Mutations in a minibinder against the ATP synthase epsilon chain

The binder covers a surface of the ATP synthase epsilon chain from Planctomycetota that is built mainly of β-strands, together with a few loop residues. Nonpolar side chains share this surface with arginines, a glutamate and a glutamine. The binder has 63 residues in three helices. All structures and all effects on binding described here are predicted by computation, and none has been measured.

Target sequence: MAKSFRCRLVTPTASVFDEAVAYASIPAWDGLFGVLPGRAPILARMGAGELRVDFPDSSKGEGGSRSYFVEGGFVQMAGEQLTVLAERATPAEQLSATDAQKELDALMARSIPDGAKDRQAQVDRLNRDRQCARQKIALARAQKGI

Starting binder sequence: SPKKKISKEYLSAIVEFLLEMSRKTNSKSVRKILEEALETLEENYPISDAILEELRTAISANQ

Target residues are labelled as such below, and all others belong to the binder. In helix 1 of the starting design, Tyr10 lies against target Ala44 and Arg45, Ile14 and Phe17 meet target Phe74, and Met21 covers target Val10, Thr11, Pro12 and Leu85. Helix 2 runs past target Arg8, Val10, Gln76 and Leu43. Each mutant is made from the running best, initially this design, and its mutations are carried forward only if predicted binding improves.

In the mutant with threonine in place of Ile6 and serine in place of Asn44, predicted binding is weaker than in the running best. Ile6 grazes target Leu43 and Asn44 grazes target Pro41, whereas neither smaller replacement holds a lasting contact. Their separate effects cannot be told apart.

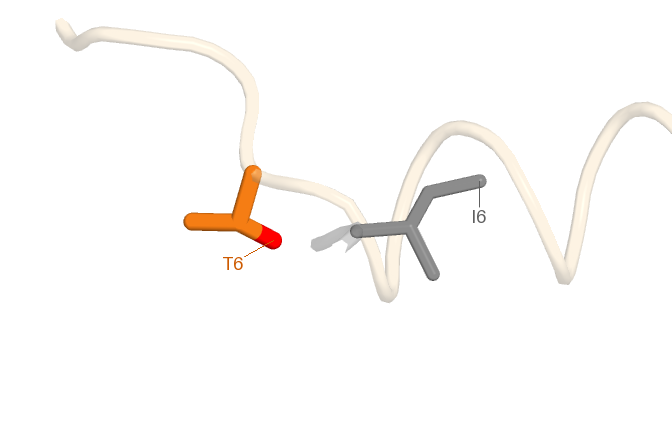
Threonine in place of Ile6, with the old binder overlaid on the new pose, the old side chain gray and the new one orange; target residues, blue in close-ups, are too distant to appear here. In every panel, a dashed line is a polar contact in that particular model; only those that persist from model to model count as bonds in the text.

Relative to the running best, glutamate in place of Lys4 is predicted to bind far worse. The lysine, in a loop, rests on target Pro41. Glutamate gives up that contact, although Val30 gains one with target Pro12. So large a loss suggests that reversing the charge may matter as well as the packing.

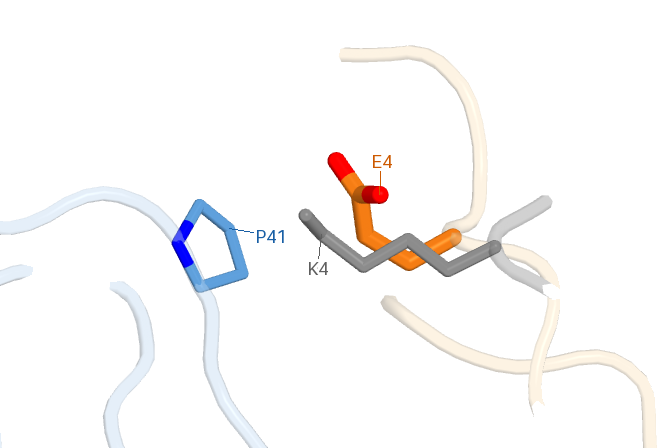
Glutamate in place of Lys4, with target Pro41.

Given arginine in place of Met21, binding is expected to be greatly diminished. Methionine fills a largely nonpolar patch around target Val10, Pro12 and Leu85, and the mutant cannot be placed reliably on the target. A plausible cause is the cost of burying a charged group there.

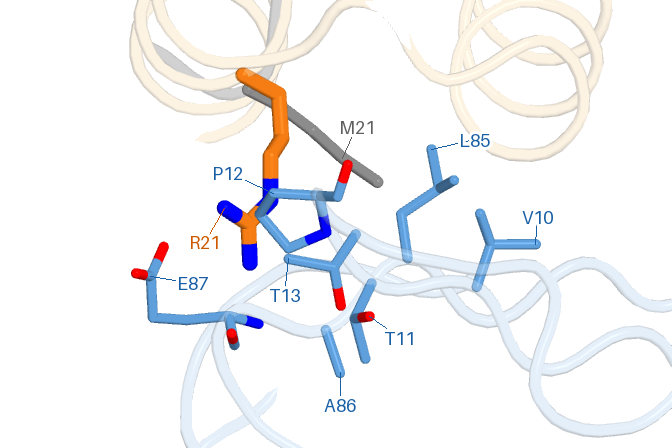
Arginine in place of Met21, overlaid on the earlier pose, with target Val10, Thr11, Pro12 and Leu85.

The predicted outcome of alanine in place of Ile14, serine in place of Thr25, threonine in place of Val30 and phenylalanine in place of Tyr45 is a large loss of binding. Ile14 and Tyr45 both contact target Leu43, Thr25 hydrogen-bonds to the backbone of target Pro12, and Val30 meets target Val10 and Ala14. With all four altered, no dependable binding arrangement emerges, and no single mutation can be blamed.

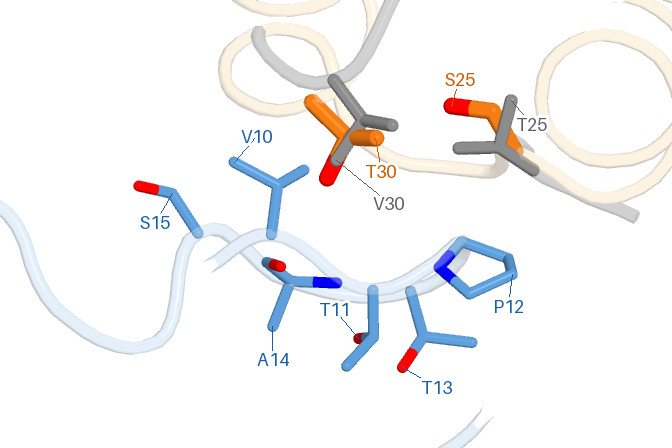
Threonine in place of Val30 and serine in place of Thr25, with target Val10 through Ser15.

In the mutant with phenylalanine in place of Tyr10, modelled binding is stronger than in the running best. The hydrogen bond to the backbone of target Arg45 disappears, but the ring keeps target Ala44 and Arg45 and adds target Leu43 and Phe74. This site appears to prefer a wholly nonpolar side chain. The mutant becomes the running best.

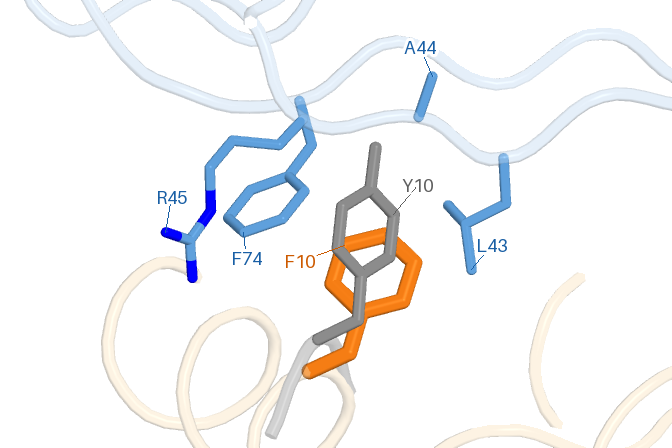
Phenylalanine in place of Tyr10, with target Leu43, Ala44, Arg45 and Phe74.

Relative to the running best, a mutant with phenylalanine in place of Lys4, leucine in place of Met21, threonine in place of Ser27 and leucine in place of Ile33 is predicted to bind far worse. Met21 and Ile33 both sit against target Val10, while Lys4 and Ser27 only brush the target. The mutant's position on the target is uncertain, so contacts cannot identify the cause.

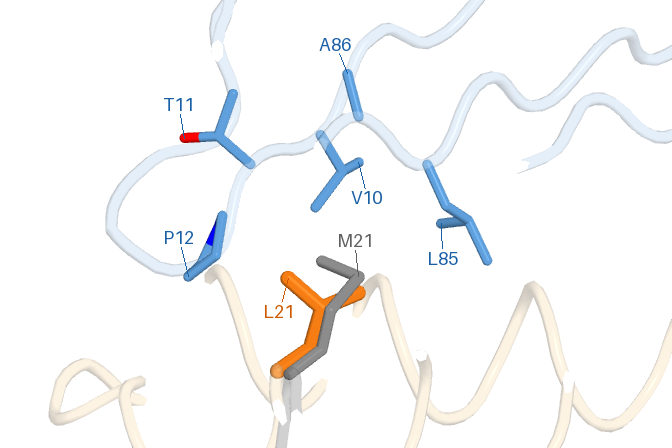
Leucine in place of Met21, with target Val10, Thr11, Pro12 and Leu85.

Given leucine in place of Ile14, expected binding is essentially unaltered. Leucine keeps target Phe74 but lets go of target Leu43. Meanwhile Leu34 gains contact with target Leu85, and Tyr45 a hydrogen bond to the backbone of target Leu43, which may compensate. The mutant is set aside.

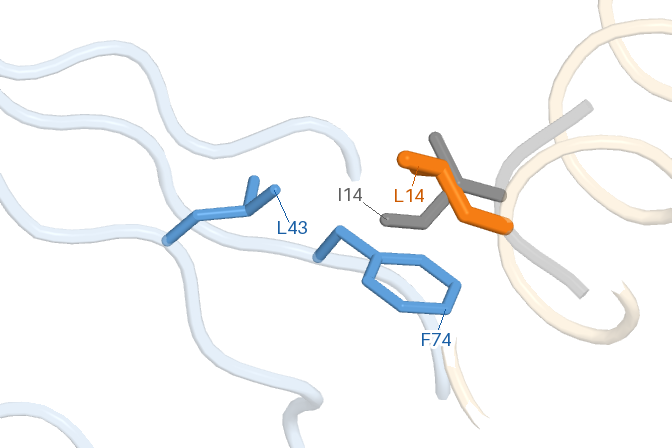
Leucine in place of Ile14, with target Leu43 and Phe74.

The computed outcome of leucine in place of Ile14, alanine in place of Ser29, threonine in place of Ile33 and aspartate in place of Glu36 is an improvement in binding. In helix 2, Asp36 retains the salt bridge to target Arg8 and now also packs against it. Thr33 still meets target Arg8 and Val10, Ala29 still skims target Ser15, and Leu34 gains target Leu85. Since Leu14 alone is neutral, the helix 2 mutations probably contribute. All four enter the running best.

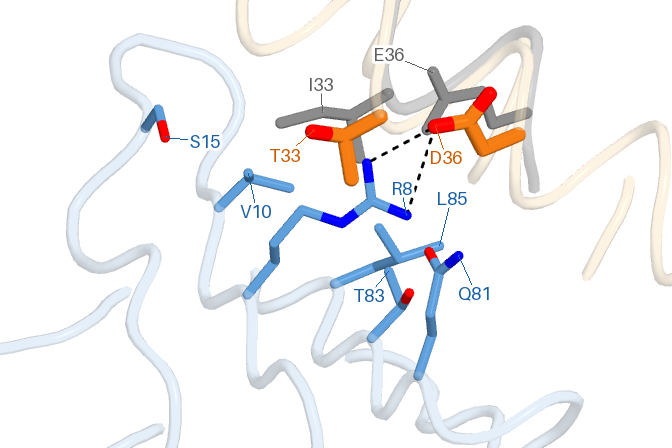
Threonine in place of Ile33 and aspartate in place of Glu36, with target Arg8, Val10 and their neighbors.

Relative to the running best, tyrosine in place of Phe17 is predicted to bind about the same, and is not kept. The ring stays on target Gly73 and Phe74 and adds hydrogen bonds to the backbone of target Leu85, Ala86 and Glu87. That gain may be offset as Met21 loses target Val10 and Leu34 loses target Leu85.

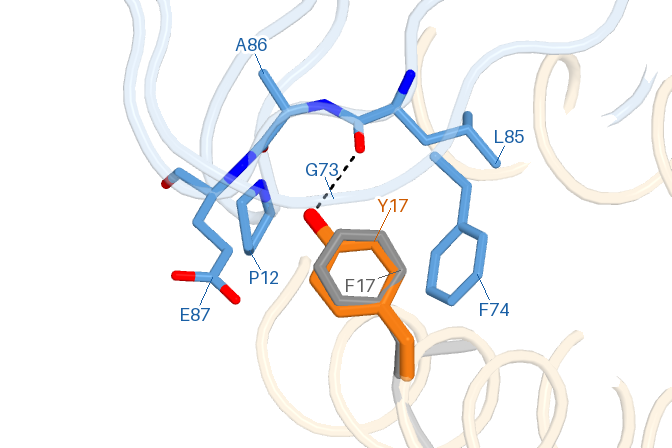
Tyrosine in place of Phe17, with target Gly73, Phe74, Leu85, Ala86 and Glu87.

In the mutant with asparagine in place of Leu14 and glutamate in place of Lys32, predicted binding is weaker than in the running best. Asn14 reaches target Leu43 as well as target Phe74, but Val30 and Leu34 lose packing. A polar amide may suit that oily surface poorly. Position 32 has no stable contact before or after, though its charge reversal could also contribute.

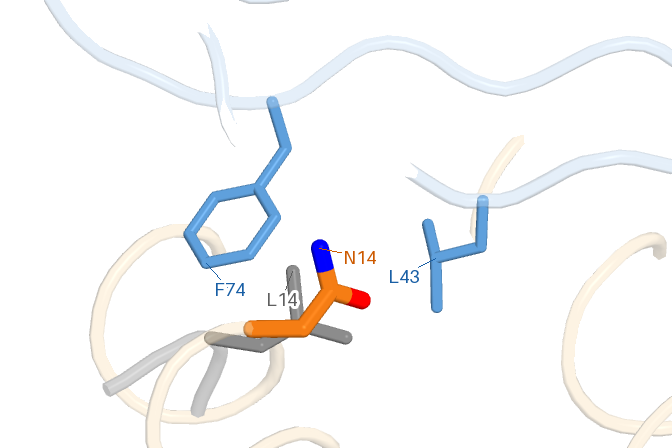
Asparagine in place of Leu14, with target Leu43 and Phe74.

Given tyrosine in place of Phe10 and phenylalanine in place of Lys32, expected binding is diminished. Tyr10 keeps only target Arg45, losing target Leu43, Ala44 and Phe74, while position 32 stays out of the interface. Leu41 and Tyr45 gain contacts, and Val30 and Asp36 lose some. The result agrees with the earlier preference for Phe10, without isolating it.

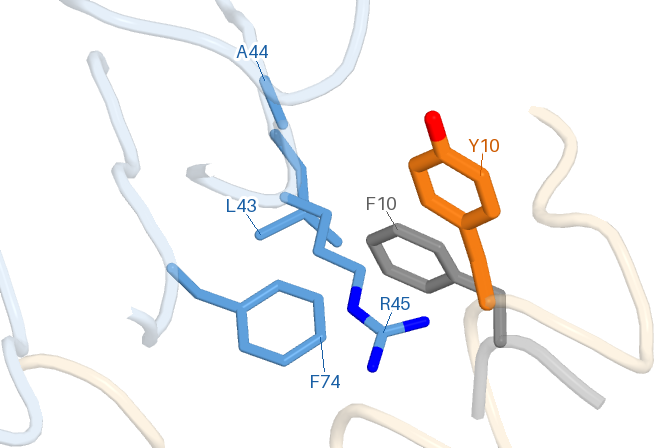
Tyrosine in place of Phe10, with target Leu43, Ala44, Arg45 and Phe74.

The modelled outcome of tyrosine in place of Phe10, phenylalanine in place of Leu18, and isoleucine in place of both Met21 and Tyr45 is a loss in binding. Tyr10 recovers its hydrogen bond and Phe18 settles on target Leu85. However, Ile21 retains only target Pro12 from the methionine's patch, and Ile45 hardly reaches target Leu43. Those losses may outweigh the gains.

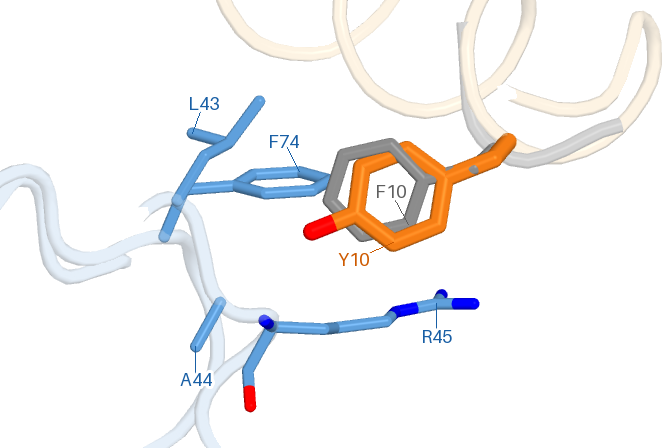
Tyrosine in place of Phe10 in this mutant, beside target Leu43, Ala44, Arg45 and Phe74.

In the mutant with aspartate in place of Pro46 and arginine in place of Glu54, computed binding is stronger than in the running best. Neither position, in a loop and in helix 3 respectively, touches the target consistently before or after, so the contacts do not explain the gain. An effect on the binder's own fold is possible. Both mutations are carried forward.

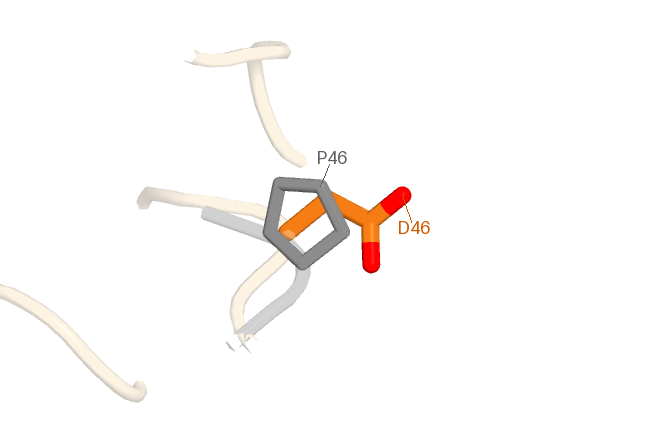
Aspartate in place of Pro46, with no target residue near enough to draw.

Relative to the running best, alanine in place of Thr40 is expected to bind about equally, and is not kept. Threonine lies against target Gln76, which alanine only grazes, and the backbone of Ala37 loses its hydrogen bond to that residue. Asn44 gains packing with target Pro41. The lost contacts seem either minor or replaceable.

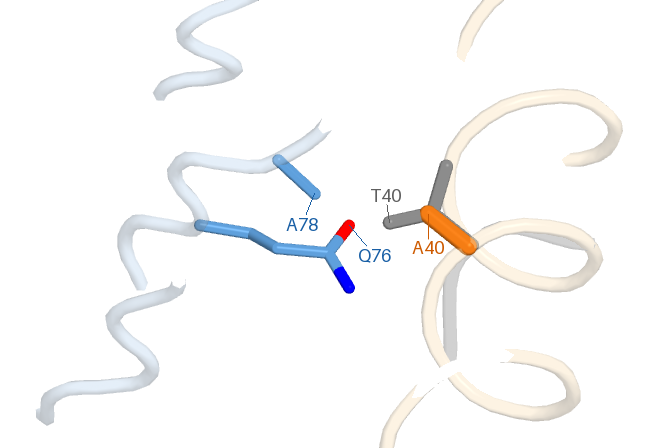
Alanine in place of Thr40, with target Gln76 and Ala78.

Given tyrosine in place of both Phe10 and Phe17, predicted binding is greatly diminished. Both rings keep most of their packing, although position 17 loses that with target Ala86 and Glu87, and both residues hydrogen-bond to the target backbone. The contacts do not account for so large a drop. Perhaps the new bonds fail to repay the cost of stripping water from the hydroxyls.

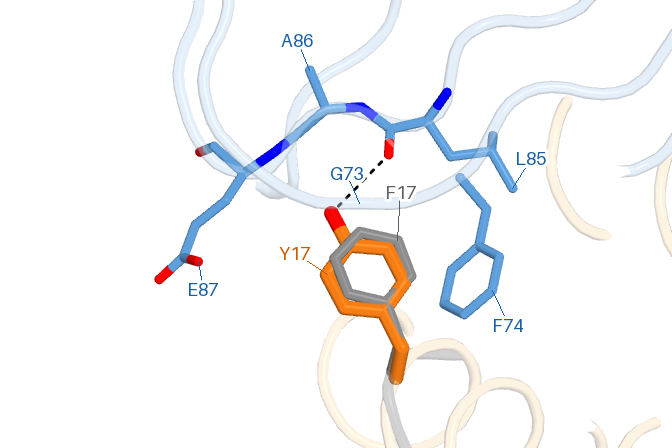
Tyrosine in place of Phe17, beside target Gly73, Phe74 and Leu85 through Glu87.

The predicted outcome of isoleucine in place of both Thr25 and Leu41 is no appreciable change in binding. Ile25 loses the hydrogen bond to target Pro12 and most of the packing there, while Ile41 keeps target Leu43 but not target Gln76. Leu34 and Asp36 also lose packing. New contacts of Asn26 with target Thr13 and Val30 with target Pro12 may compensate. The running best stands.

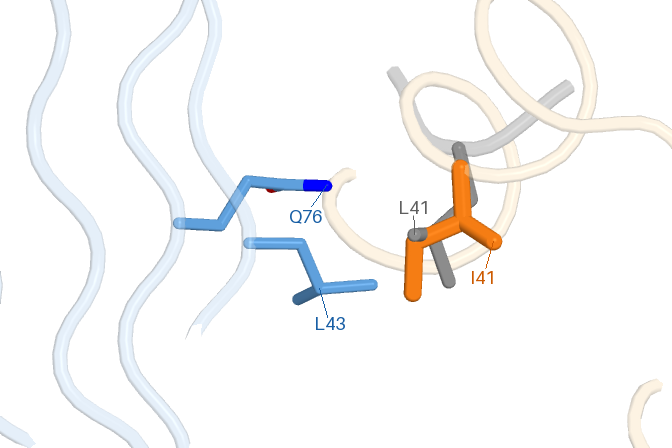
Isoleucine in place of Leu41, with target Leu43 and Gln76.

In the mutant with leucine in place of Phe10, modelled binding is about as strong as in the running best. Leucine holds target Leu43, Arg45 and Phe74 but not target Ala44, and Ile6 and Leu14 gain contact with target Leu43. An aromatic ring seems unnecessary here, though Phe10 is retained.

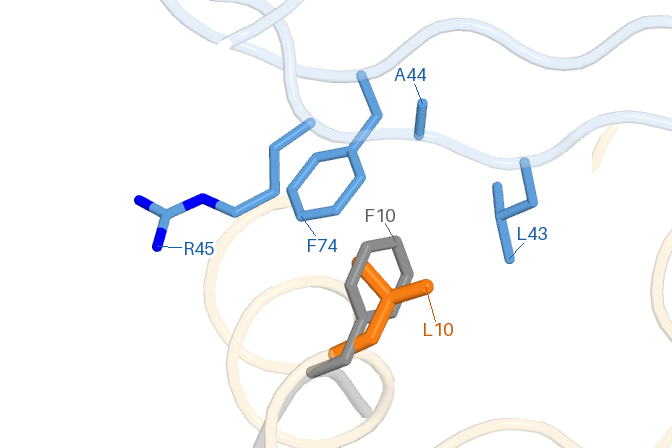
Leucine in place of Phe10, with target Leu43, Ala44, Arg45 and Phe74.

Relative to the running best, isoleucine in place of Phe10 is predicted to bind about the same, and is not kept. The ring's broad packing shrinks to a glancing contact with target Phe74, so contacts do not explain the tolerance. The advantage of phenylalanine over tyrosine may therefore owe more to removing the hydroxyl than to added packing.

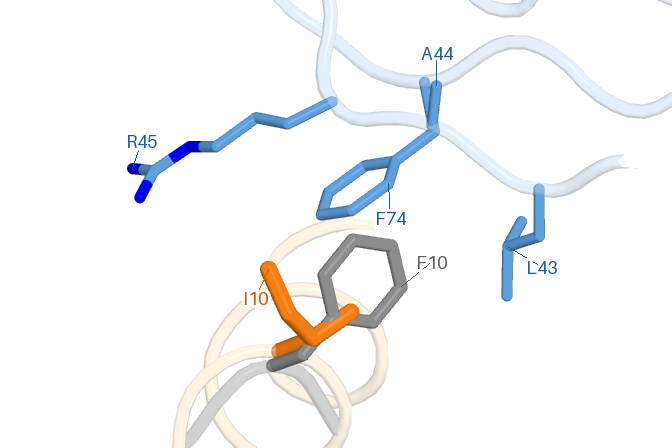
Isoleucine in place of Phe10, with target Leu43, Ala44, Arg45 and Phe74.

Given arginine in place of Lys4, expected binding is about unaltered, and Lys4 stays. In the running best, lysine only brushes target Pro41, whereas arginine packs against it and hydrogen-bonds to its backbone. Together with the glutamate result, this suggests that charge matters more here than close contact.

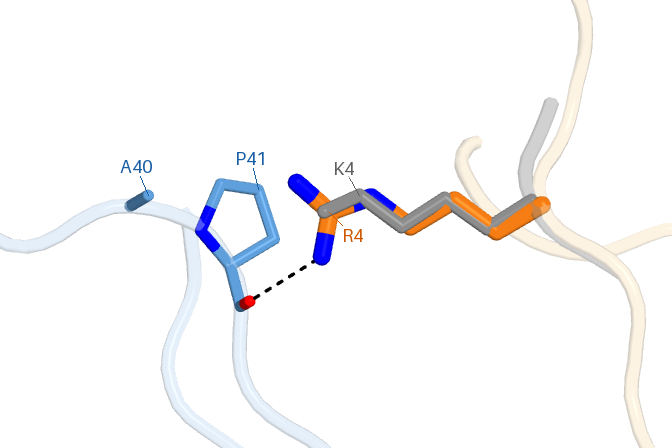
Arginine in place of Lys4, with target Ala40 and Pro41.

The best design overall differs from the start by Phe10, Leu14, Ala29, Thr33, Asp36, Asp46 and Arg54. It is predicted to bind far better than the starting design, and its interface is modelled with confidence.

Final binder sequence: SPKKKISKEFLSALVEFLLEMSRKTNSKAVRKTLEDALETLEENYDISDAILERLRTAISANQ

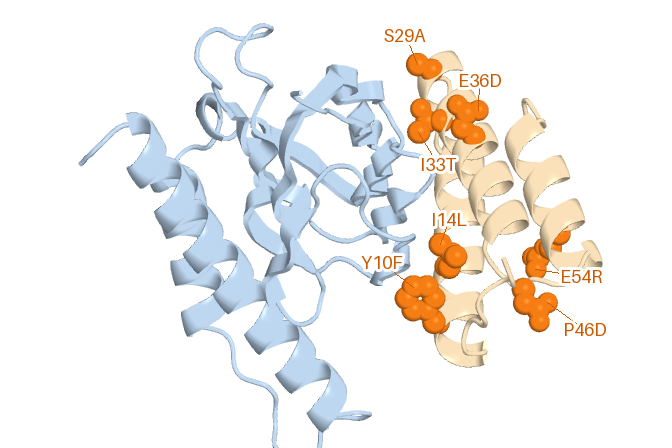
The final complex, with the target pale blue, the binder pale orange and the side chains that differ from the start as orange spheres.

For this target, the predictions favor a nonpolar face on helix 1. Position 10, by target Leu43 and Phe74, does best with phenylalanine, leucine or isoleucine, and position 14 accepts leucine or isoleucine. Phe17 spans target Gly73, Phe74 and Leu85 through Glu87, where tyrosine brings no benefit. Met21 covers target Val10, Thr11, Pro12 and Leu85. Every mutant replacing it fares worse, although only arginine is tested alone.

Along helix 2, the favored design sets Val30, Leu34 and Leu41 against nonpolar target side chains, and Thr33 and the acidic Asp36 against target Arg8. In the loops, Thr25 and Tyr45 hydrogen-bond to the target backbone, and position 4 suits lysine or arginine. Positions 25, 40 and 41 tolerate some change. The predictions argue against glutamate at position 4, arginine at 21 and tyrosine at 10, especially alongside Tyr17, and less certainly against a polar residue at 14. Added hydrogen bonds to the target backbone are not enough to improve predicted binding.